# Shaping a nanobody against a DUF2442 domain

The surface covered by this nanobody combined an exposed tryptophan, a partly acidic strand with backbone available for hydrogen bonding, and a patch of aromatic and aliphatic side chains. It belonged to a DUF2442 domain-containing protein from Clostridiales Family XVII, Incertae Sedis. All structures and changes in binding described here were computed, and none was measured.

Target sequence: MPKATAIRFEEDRVVFALTNGGELAFPLTDFPRLRNATPEQRAQGKLVWGGTAARWDEIDEDISIQQLLTGED

Starting nanobody: QVQLQQSGGGLVQAGGSLRLSCAASGRTSSIVNVGWFRQAPGKEREFVGGINLILNDPTYADSVRGRFTISRDDAKATVYLQMNSLKPEDTAVYYCATLVPRPGTRFGSARSIWGQGTQVTVSS

Predicted complex (target, then binder):
Amino acid sequence: MPKATAIRFEEDRVVFALTNGGELAFPLTDFPRLRNATPEQRAQGKLVWGGTAARWDEIDEDISIQQLLTGED
Amino acid sequence: QVQLQQSGGGLVQAGGSLRLSCAASGRTSSIVNVGWFRQAPGKEREFVGGINLILNDPTYADSVRGRFTISRDDAKATVYLQMNSLKPEDTAVYYCATLVPRPGTRFGSARSIWGQGTQVTVSS
């Protein structure tokens, strides 16, 4: 299963670069804590769980890359 | 309302083995992953390995690859960390954790739930 290698933000999306060379991109409306965060807070995201998740400590948000890849609701 | 209860730590000689347990209680149906972490004195907590329970897909940190194995017993809602060929540098407090989905959000948005920690000490 691919893992994230980088996090970046576009105008209205969060984007995860993956080990397989692909990317996952999602609208910020999917993640209200990120949508409501300042650019400085968004920039604090770090890869955790060996690249299978991302964490923003100040806004207390975790995003599971594995859950995003499975598409489970 | 998910809780993780850890067990199985202790003192072992170098080259030995231990198995750690992470037993879930409460709304265990929300547990779709388990990760193992460790923290040695004066160091930051580091990832050891984890498992995606839906895909049964483990991931390991390079420092433990080939020595540690994650397994599960679904009937007991328990995940194990089998630690073989232990070295003094494996000495740490070990934690298990899970990422539970946040209600009312897209699947993928989560919060962390942590076990209480268990000490593993490897003597030379």
């Amino acid at each position: 299963m691919p893992k994230a290698t980088a996090i970046r933000f576009e105008e209205d999306r969060v984007v995860f670069a993956l080990t397989n060379g692909g990317e996952l991109a999602f609208p910020l409306t999917d993640f209200p804590r990120l949508r409501n965060a300042t650019p400085e807070q968004r920039a604090q995201g770090k890869l955790v769980w060996g690249g299978t998740a991302a964490r923003w400590d100040e806004i207390d948000e975790d995003i599971s890359i594995q859950q995003l890849l499975t598409g489970e609701d | 309302q998910v809780q993780l209860q850890q067990s199985g730590g202790g003192l072992v000689q170098a080259g030995g083995s231990l198995r750690l347990s992470c037993a879930a209680s409460g709304r265990t149906s929300s547990i779709v992953n388990v990760g193992w972490f460790r923290q040695a004195p004066g160091k930051e907590r580091e990832f050891v390995g984890g498992i995606n329970l839906i895909l049964n897909d483990p991931t390991y940190a390079d420092s433990v690859r080939g020595r540690f194995t994650i397994s599960r017993d679904d009937a007991k809602a328990t995940v194990y960390l089998q630690m073989n060929s232990l070295k003094p540098e494996d000495t740490a407090v070990y934690y298990c954790a899970t990422l539970v989905p946040r209600p009312g959000t897209r699947f993928g948005s989560a919060r962390s739930i942590w076990g209480q920690g268990t000490q593993v000490t490897v003597s030379s």

Residues are numbered sequentially along each chain, not by an antibody scheme. In the starting model, the binder's N33, F37, F47, A97 and L99 surrounded target W49, while CDR3 ran along target D60 to S64. Each round was compared with the parent sequence, the best design up to that point.

## Round 1: G35→P

The CDR1 mutation G35→P was strongly disfavored by the calculation. The glycine had only grazed target W49, yet with proline the complex could not be modelled reliably. Proline restricts the backbone and removes an amide hydrogen, which may have disturbed the strand supporting the tryptophan's pocket.

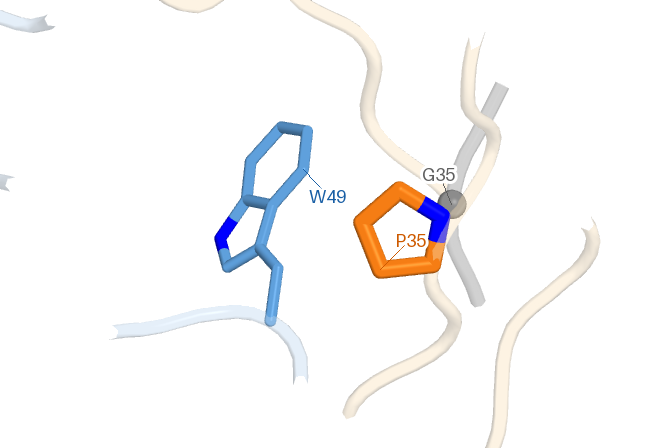
G35→P beside target W49, with the old side chain gray, the new one orange and target residues blue. In every panel, a dashed line is a polar contact in that particular model; some don't hold up in repeat predictions, and the text doesn't count them.

## Round 2: R106→Y and S112→F

Together, R106→Y and S112→F in CDR3 were predicted to weaken binding greatly. R106 had lain against target F26, F31 and L68 and formed a salt bridge with D30, while S112 had hydrogen-bonded to target D62. Tyrosine lacks the charge and phenylalanine the hydroxyl, but no dependable binding geometry emerged to show which mattered.

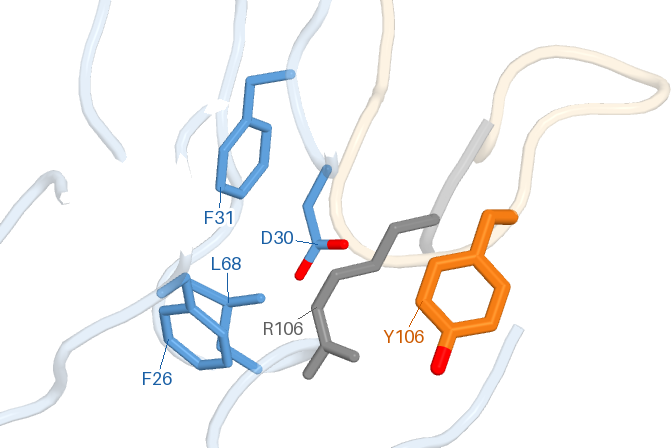
R106→Y with target F26, D30, F31 and L68.

## Round 3: L99→R and G108→Y

With L99→R and G108→Y, the modelled interface deteriorated severely. L99 had touched target W49 and D62, and the backbone of G108 had hydrogen-bonded to target S64 and Q67. The mutant's placement was uncertain. A charge beside the tryptophan or a ring at the closely held glycine could each have been responsible.

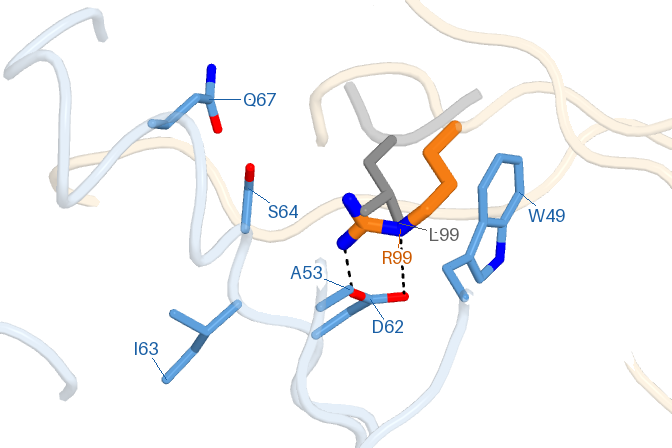
L99→R with target W49, A53, D62, I63, S64 and Q67.

## Round 4: S112→P

The single mutation S112→P was predicted to strengthen binding. Serine had hydrogen-bonded to target D62 through both backbone and side chain, whereas proline merely brushed target R55 and D62. The contacts did not explain the gain, although proline may have stiffened CDR3 in a suitable shape. P112 entered the parent sequence.

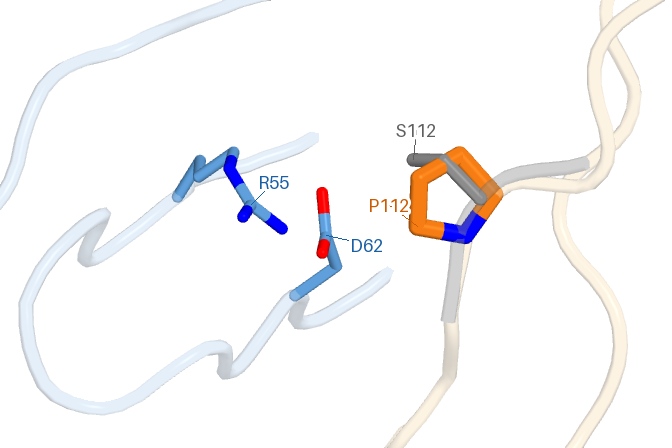
S112→P near target R55 and D62.

## Round 5: A97→I and A110→E

The pair A97→I and A110→E was predicted to be very harmful. A97 had sat against target W49, and A110 had shared a backbone hydrogen bond with target D62. No trustworthy complex was obtained. Isoleucine may have crowded the tryptophan, or glutamate may have been repelled by the acidic strand.

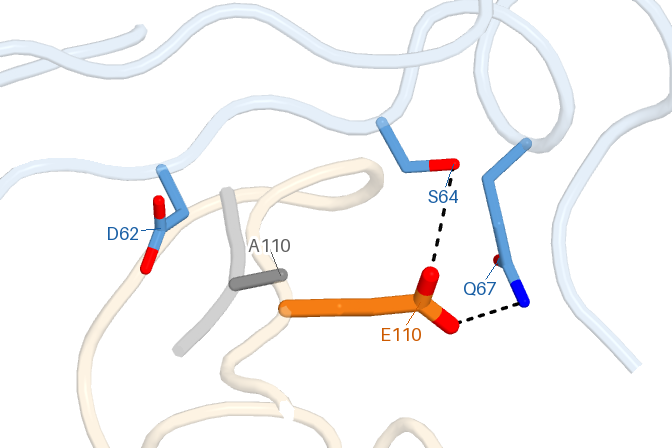
A110→E with target D62, S64 and Q67.

## Round 6: N33→G and P112→T

The modelled interaction got weaker with N33→G and P112→T. Threonine restored the hydrogen bonds to target D62, but glycine gave up the contact with target W49, and binder F107 lost touch with target G71. Recovering those bonds was not enough to offset whatever the pair cost, so P112 stayed.

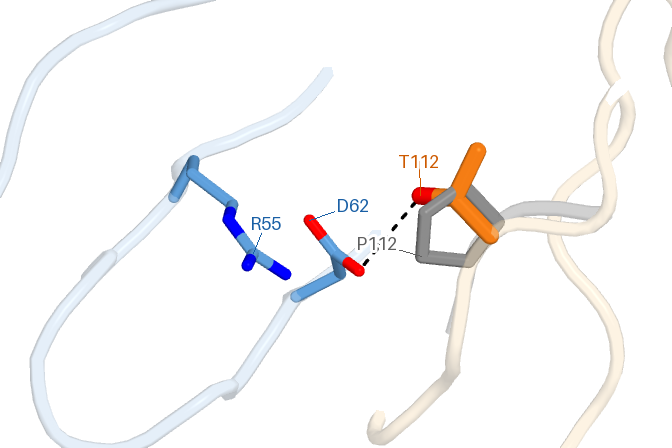
P112→T near target R55 and D62.

## Round 7: T59→S

In CDR2, T59→S was predicted to be harmless but brought no gain. Threonine had rested against target K3, which serine hardly reached. The lost methyl group apparently contributed little, and the parent sequence kept T59.

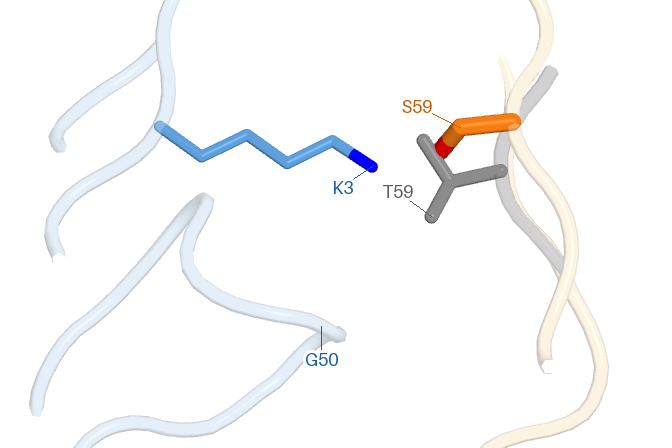
T59→S with target K3 and G50.

## Round 8: N33→L and F107→R

The calculation disfavored N33→L combined with F107→R. Leucine kept the contact with target W49 and added Q66. Arginine touched only target G71, where phenylalanine had also covered Q67. The loss of a flat ring may have outweighed the leucine's extra reach, though neither mutation was tested alone.

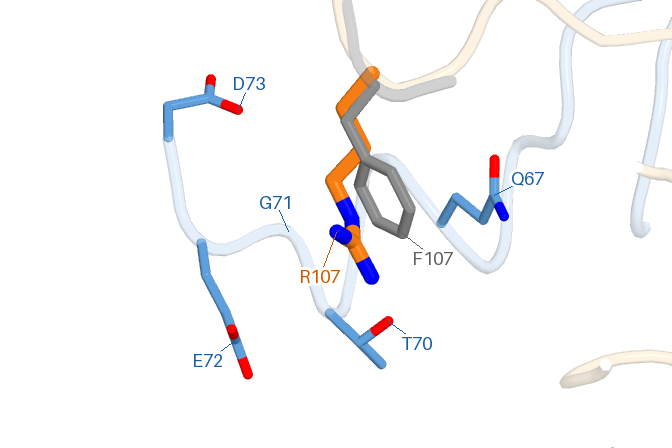
F107→R with target Q67, T70, G71, E72 and D73.

## Round 9: N33→T and A110→L

Introducing N33→T and A110→L made the modelled interaction much weaker. Threonine still met target W49, and leucine kept the backbone bond to target D62 while adding side-chain contacts with D62 and S64. Nearby, however, binder S109 left target F31, and binder F107 exchanged target Q67 for L68. These shifts suggested that leucine had pushed the loop out of position.

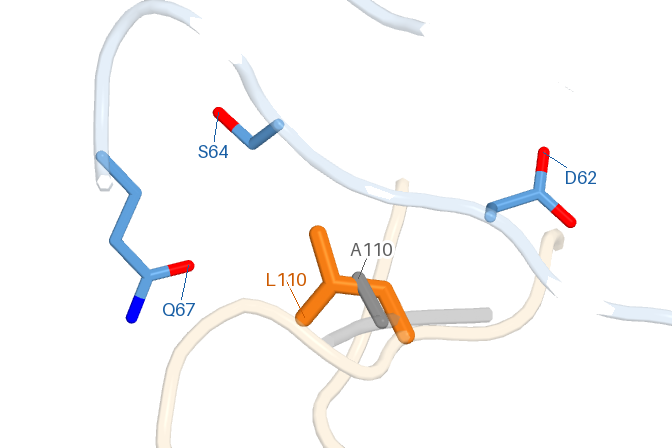
A110→L with target D62, S64 and Q67.

## Round 10: N52→Y and A110→V

The modelled interface improved with N52→Y and A110→V. Binder N52 had touched only target Q66; tyrosine also reached M1 and T70, and hydrogen-bonded to T70. Valine preserved the backbone bond to target D62 and nestled against D62, I63 and S64, although binder L99 lost its D62 contact.

Short, β-branched valine favors extended backbones and may have fitted this strand better than leucine or glutamate. The credit could not be divided, and both mutations were carried forward.

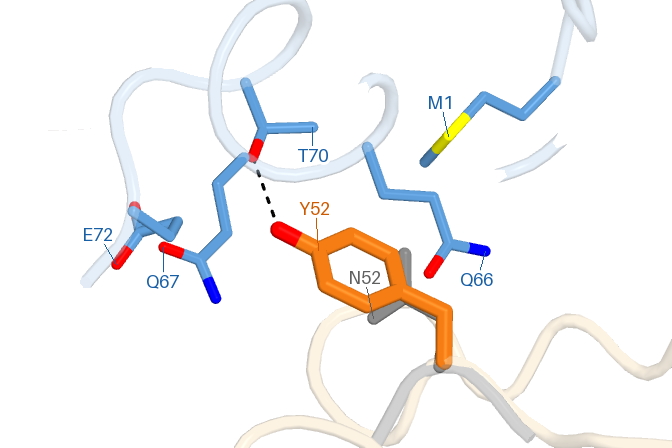
N52→Y with target M1, Q66, Q67, T70 and E72.

## Round 11: V32→S and L99→F

V32→S with L99→F was predicted to weaken binding sharply. Serine gave up valine's contact with target Q67 and only skimmed D73. Phenylalanine touched target W49 and D62, but binder F47 lost target G50. Binder Y52 also abandoned target M1 and its hydrogen bond to T70, engaging target W49 and T52 instead. The larger ring may have forced this rearrangement, or the smaller serine may have allowed it.

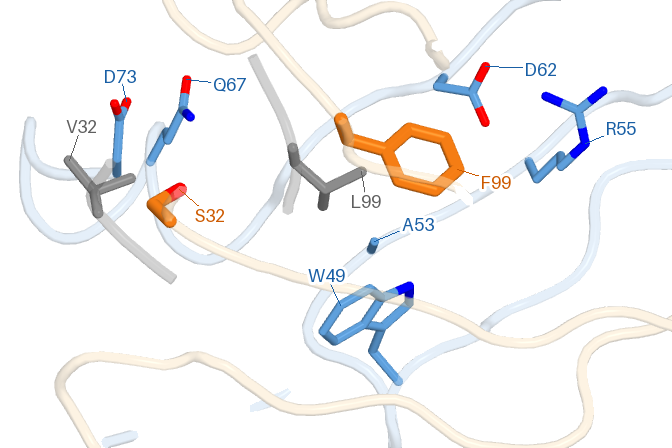
L99→F and V32→S with target W49, A53, R55, D62, Q67 and D73.

## Round 12: L55→Q and R102→Y

The mutations L55→Q and R102→Y were predicted to be harmful. Glutamine retained the contact with target M1. Tyrosine replaced a like-charge encounter with target R33 by a hydrogen bond, but forfeited salt bridges to target D60, E61 and D62. Binder N33 also left target W49, while binder D57 gained a bond to target M1. Attraction to the acidic cluster had probably outweighed the repulsion.

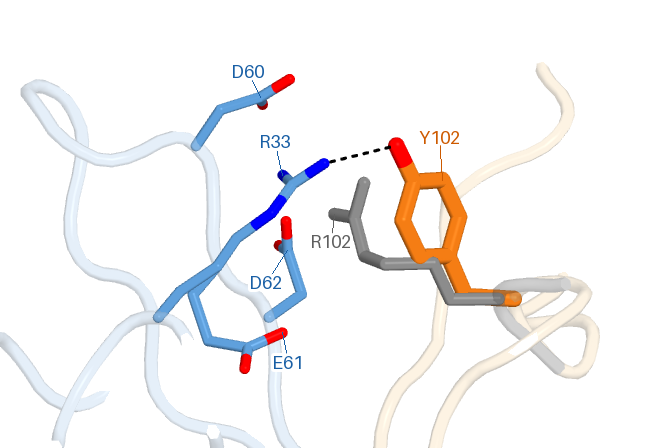
R102→Y with target R33, D60, E61 and D62.

## Round 13: S109→K

On its own, S109→K caused a large deterioration in the modelled interface. Lysine still touched target F31 but lost serine's hydrogen bond to target E61. Binder R102 lost its salt bridge to E61 too, and binder R106 no longer lay snugly against target D30. Despite the acidic surroundings, a long cation apparently disrupted a site suited to a small hydroxyl.

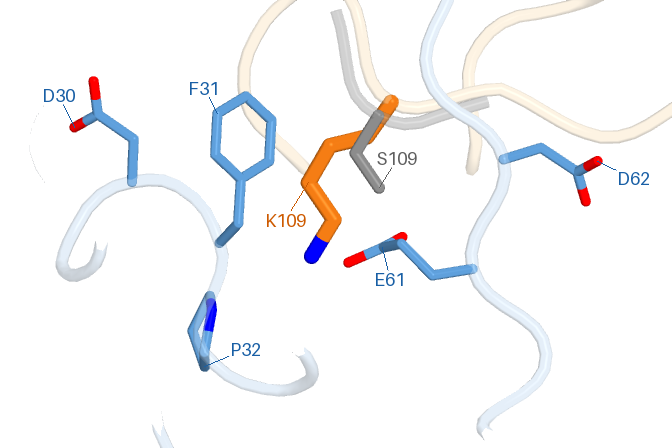
S109→K with target D30, F31, P32, E61 and D62.

## Round 14: G35→A and F107→R

Binding was predicted to weaken with G35→A and F107→R. Alanine met target W49 more fully, but binder N33 lost that contact. Arginine made only glancing contacts where phenylalanine had covered target Q67, G71, E72 and D73, and binder R106 lost its salt bridge to target D30. Both pairs containing R107 were disfavored, which pointed toward keeping the ring without proving it.

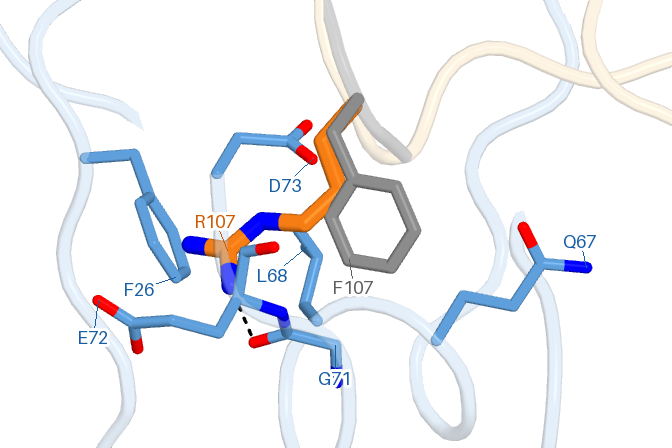
F107→R with target F26, Q67, L68, G71, E72 and D73.

## Round 15: S30→G

The CDR1 mutation S30→G left predicted binding essentially unchanged. Neither residue contacted the target consistently. Binder N33 gained hydrogen bonds to target S64, Q66 and Q67, and binder R102 moved off target R33, with no net benefit. S30 was retained.

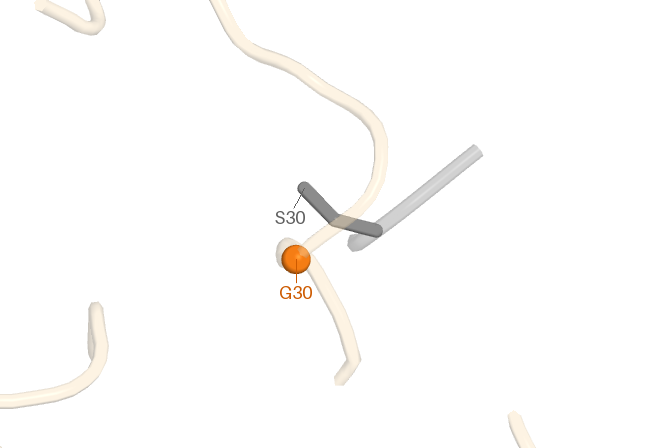
S30→G, with no target residue close enough to be drawn.

## Round 16: N33→T and I54→R

The calculation favored N33→T together with I54→R. Threonine maintained the contact with target W49. Isoleucine had leaned on target E72, whereas arginine formed a salt bridge with target D73 and a hydrogen bond to the backbone of G71. Binder Y52 and G108 also gained contacts with target Q67.

Matching a cation to the target's acidic tail was the likeliest explanation, though it was not isolated. Both mutations joined the parent sequence, and the acceptance of T33 cast further suspicion on the leucine of round 9.

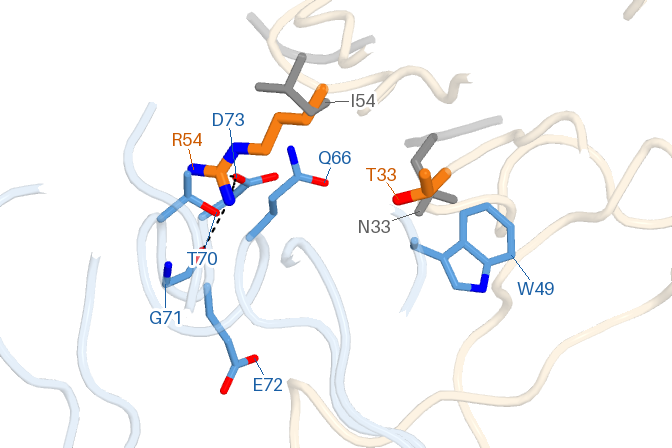
I54→R and N33→T with target W49, Q66, T70, G71, E72 and D73.

## Round 17: Y52→N and G108→R

The modelled interaction became far weaker with Y52→N and G108→R. Asparagine hydrogen-bonded to target Q66 but surrendered tyrosine's contacts with M1, Q67 and T70. R108 lost glycine's backbone bonds to target S64 and Q67 and occupied the patch of target F26, D30, F31 and L68, while binder R106 lost F26 and F31. The new arginine seemed to displace an existing anchor instead of adding one.

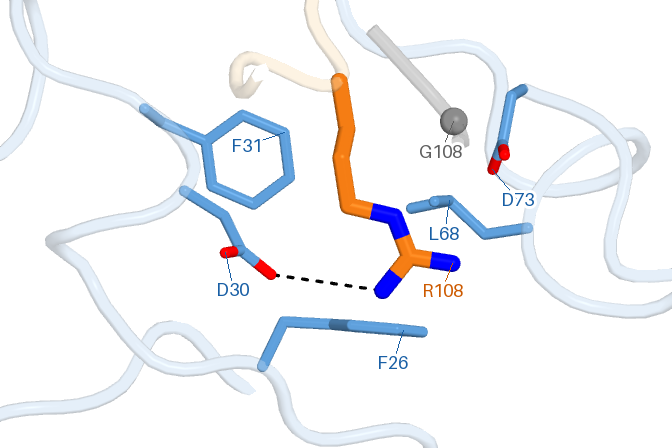
G108→R with target F26, D30, F31, L68 and D73, the old binder laid onto the new pose.

## The final design

The best design came from round 16 and carried N33→T, N52→Y, I54→R, A110→V and S112→P. It was predicted to bind far better than the starting nanobody, with a confidently modelled interface.

Final sequence: QVQLQQSGGGLVQAGGSLRLSCAASGRTSSIVTVGWFRQAPGKEREFVGGIYLRLNDPTYADSVRGRFTISRDDAKATVYLQMNSLKPEDTAVYYCATLVPRPGTRFGSVRPIWGQGTQVTVSS

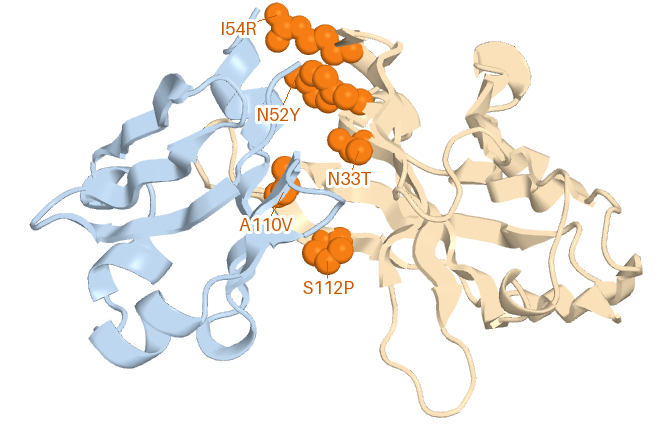
The final complex, with the target pale blue, the binder pale orange and side chains that differ from the start as orange spheres.

## What the predictions favored

Around target W49, the predictions favored a pocket of binder T33, F37, F47, A97 and L99, with glycine kept at position 35. Along the target's D60 to S64 strand, they favored backbone pairing through G108 and V110, a small hydroxyl at 109, and proline nearby at 112.

The preferred design placed binder arginines where they could reach carboxylates: R54 at target D73, R102 at the D60 to D62 cluster, and R106 at D30. Its Y52 and F107 rings covered the target's surface from Q66 to E72.

The clearest changes to avoid were proline at binder position 35 and lysine at 109. Evidence from paired mutations also argued against enlarging positions 97, 99 or 108, placing leucine or glutamate at 110, and replacing R102, R106 or F107. Added bulk or charge tended to be favored only where existing anchors stayed in place.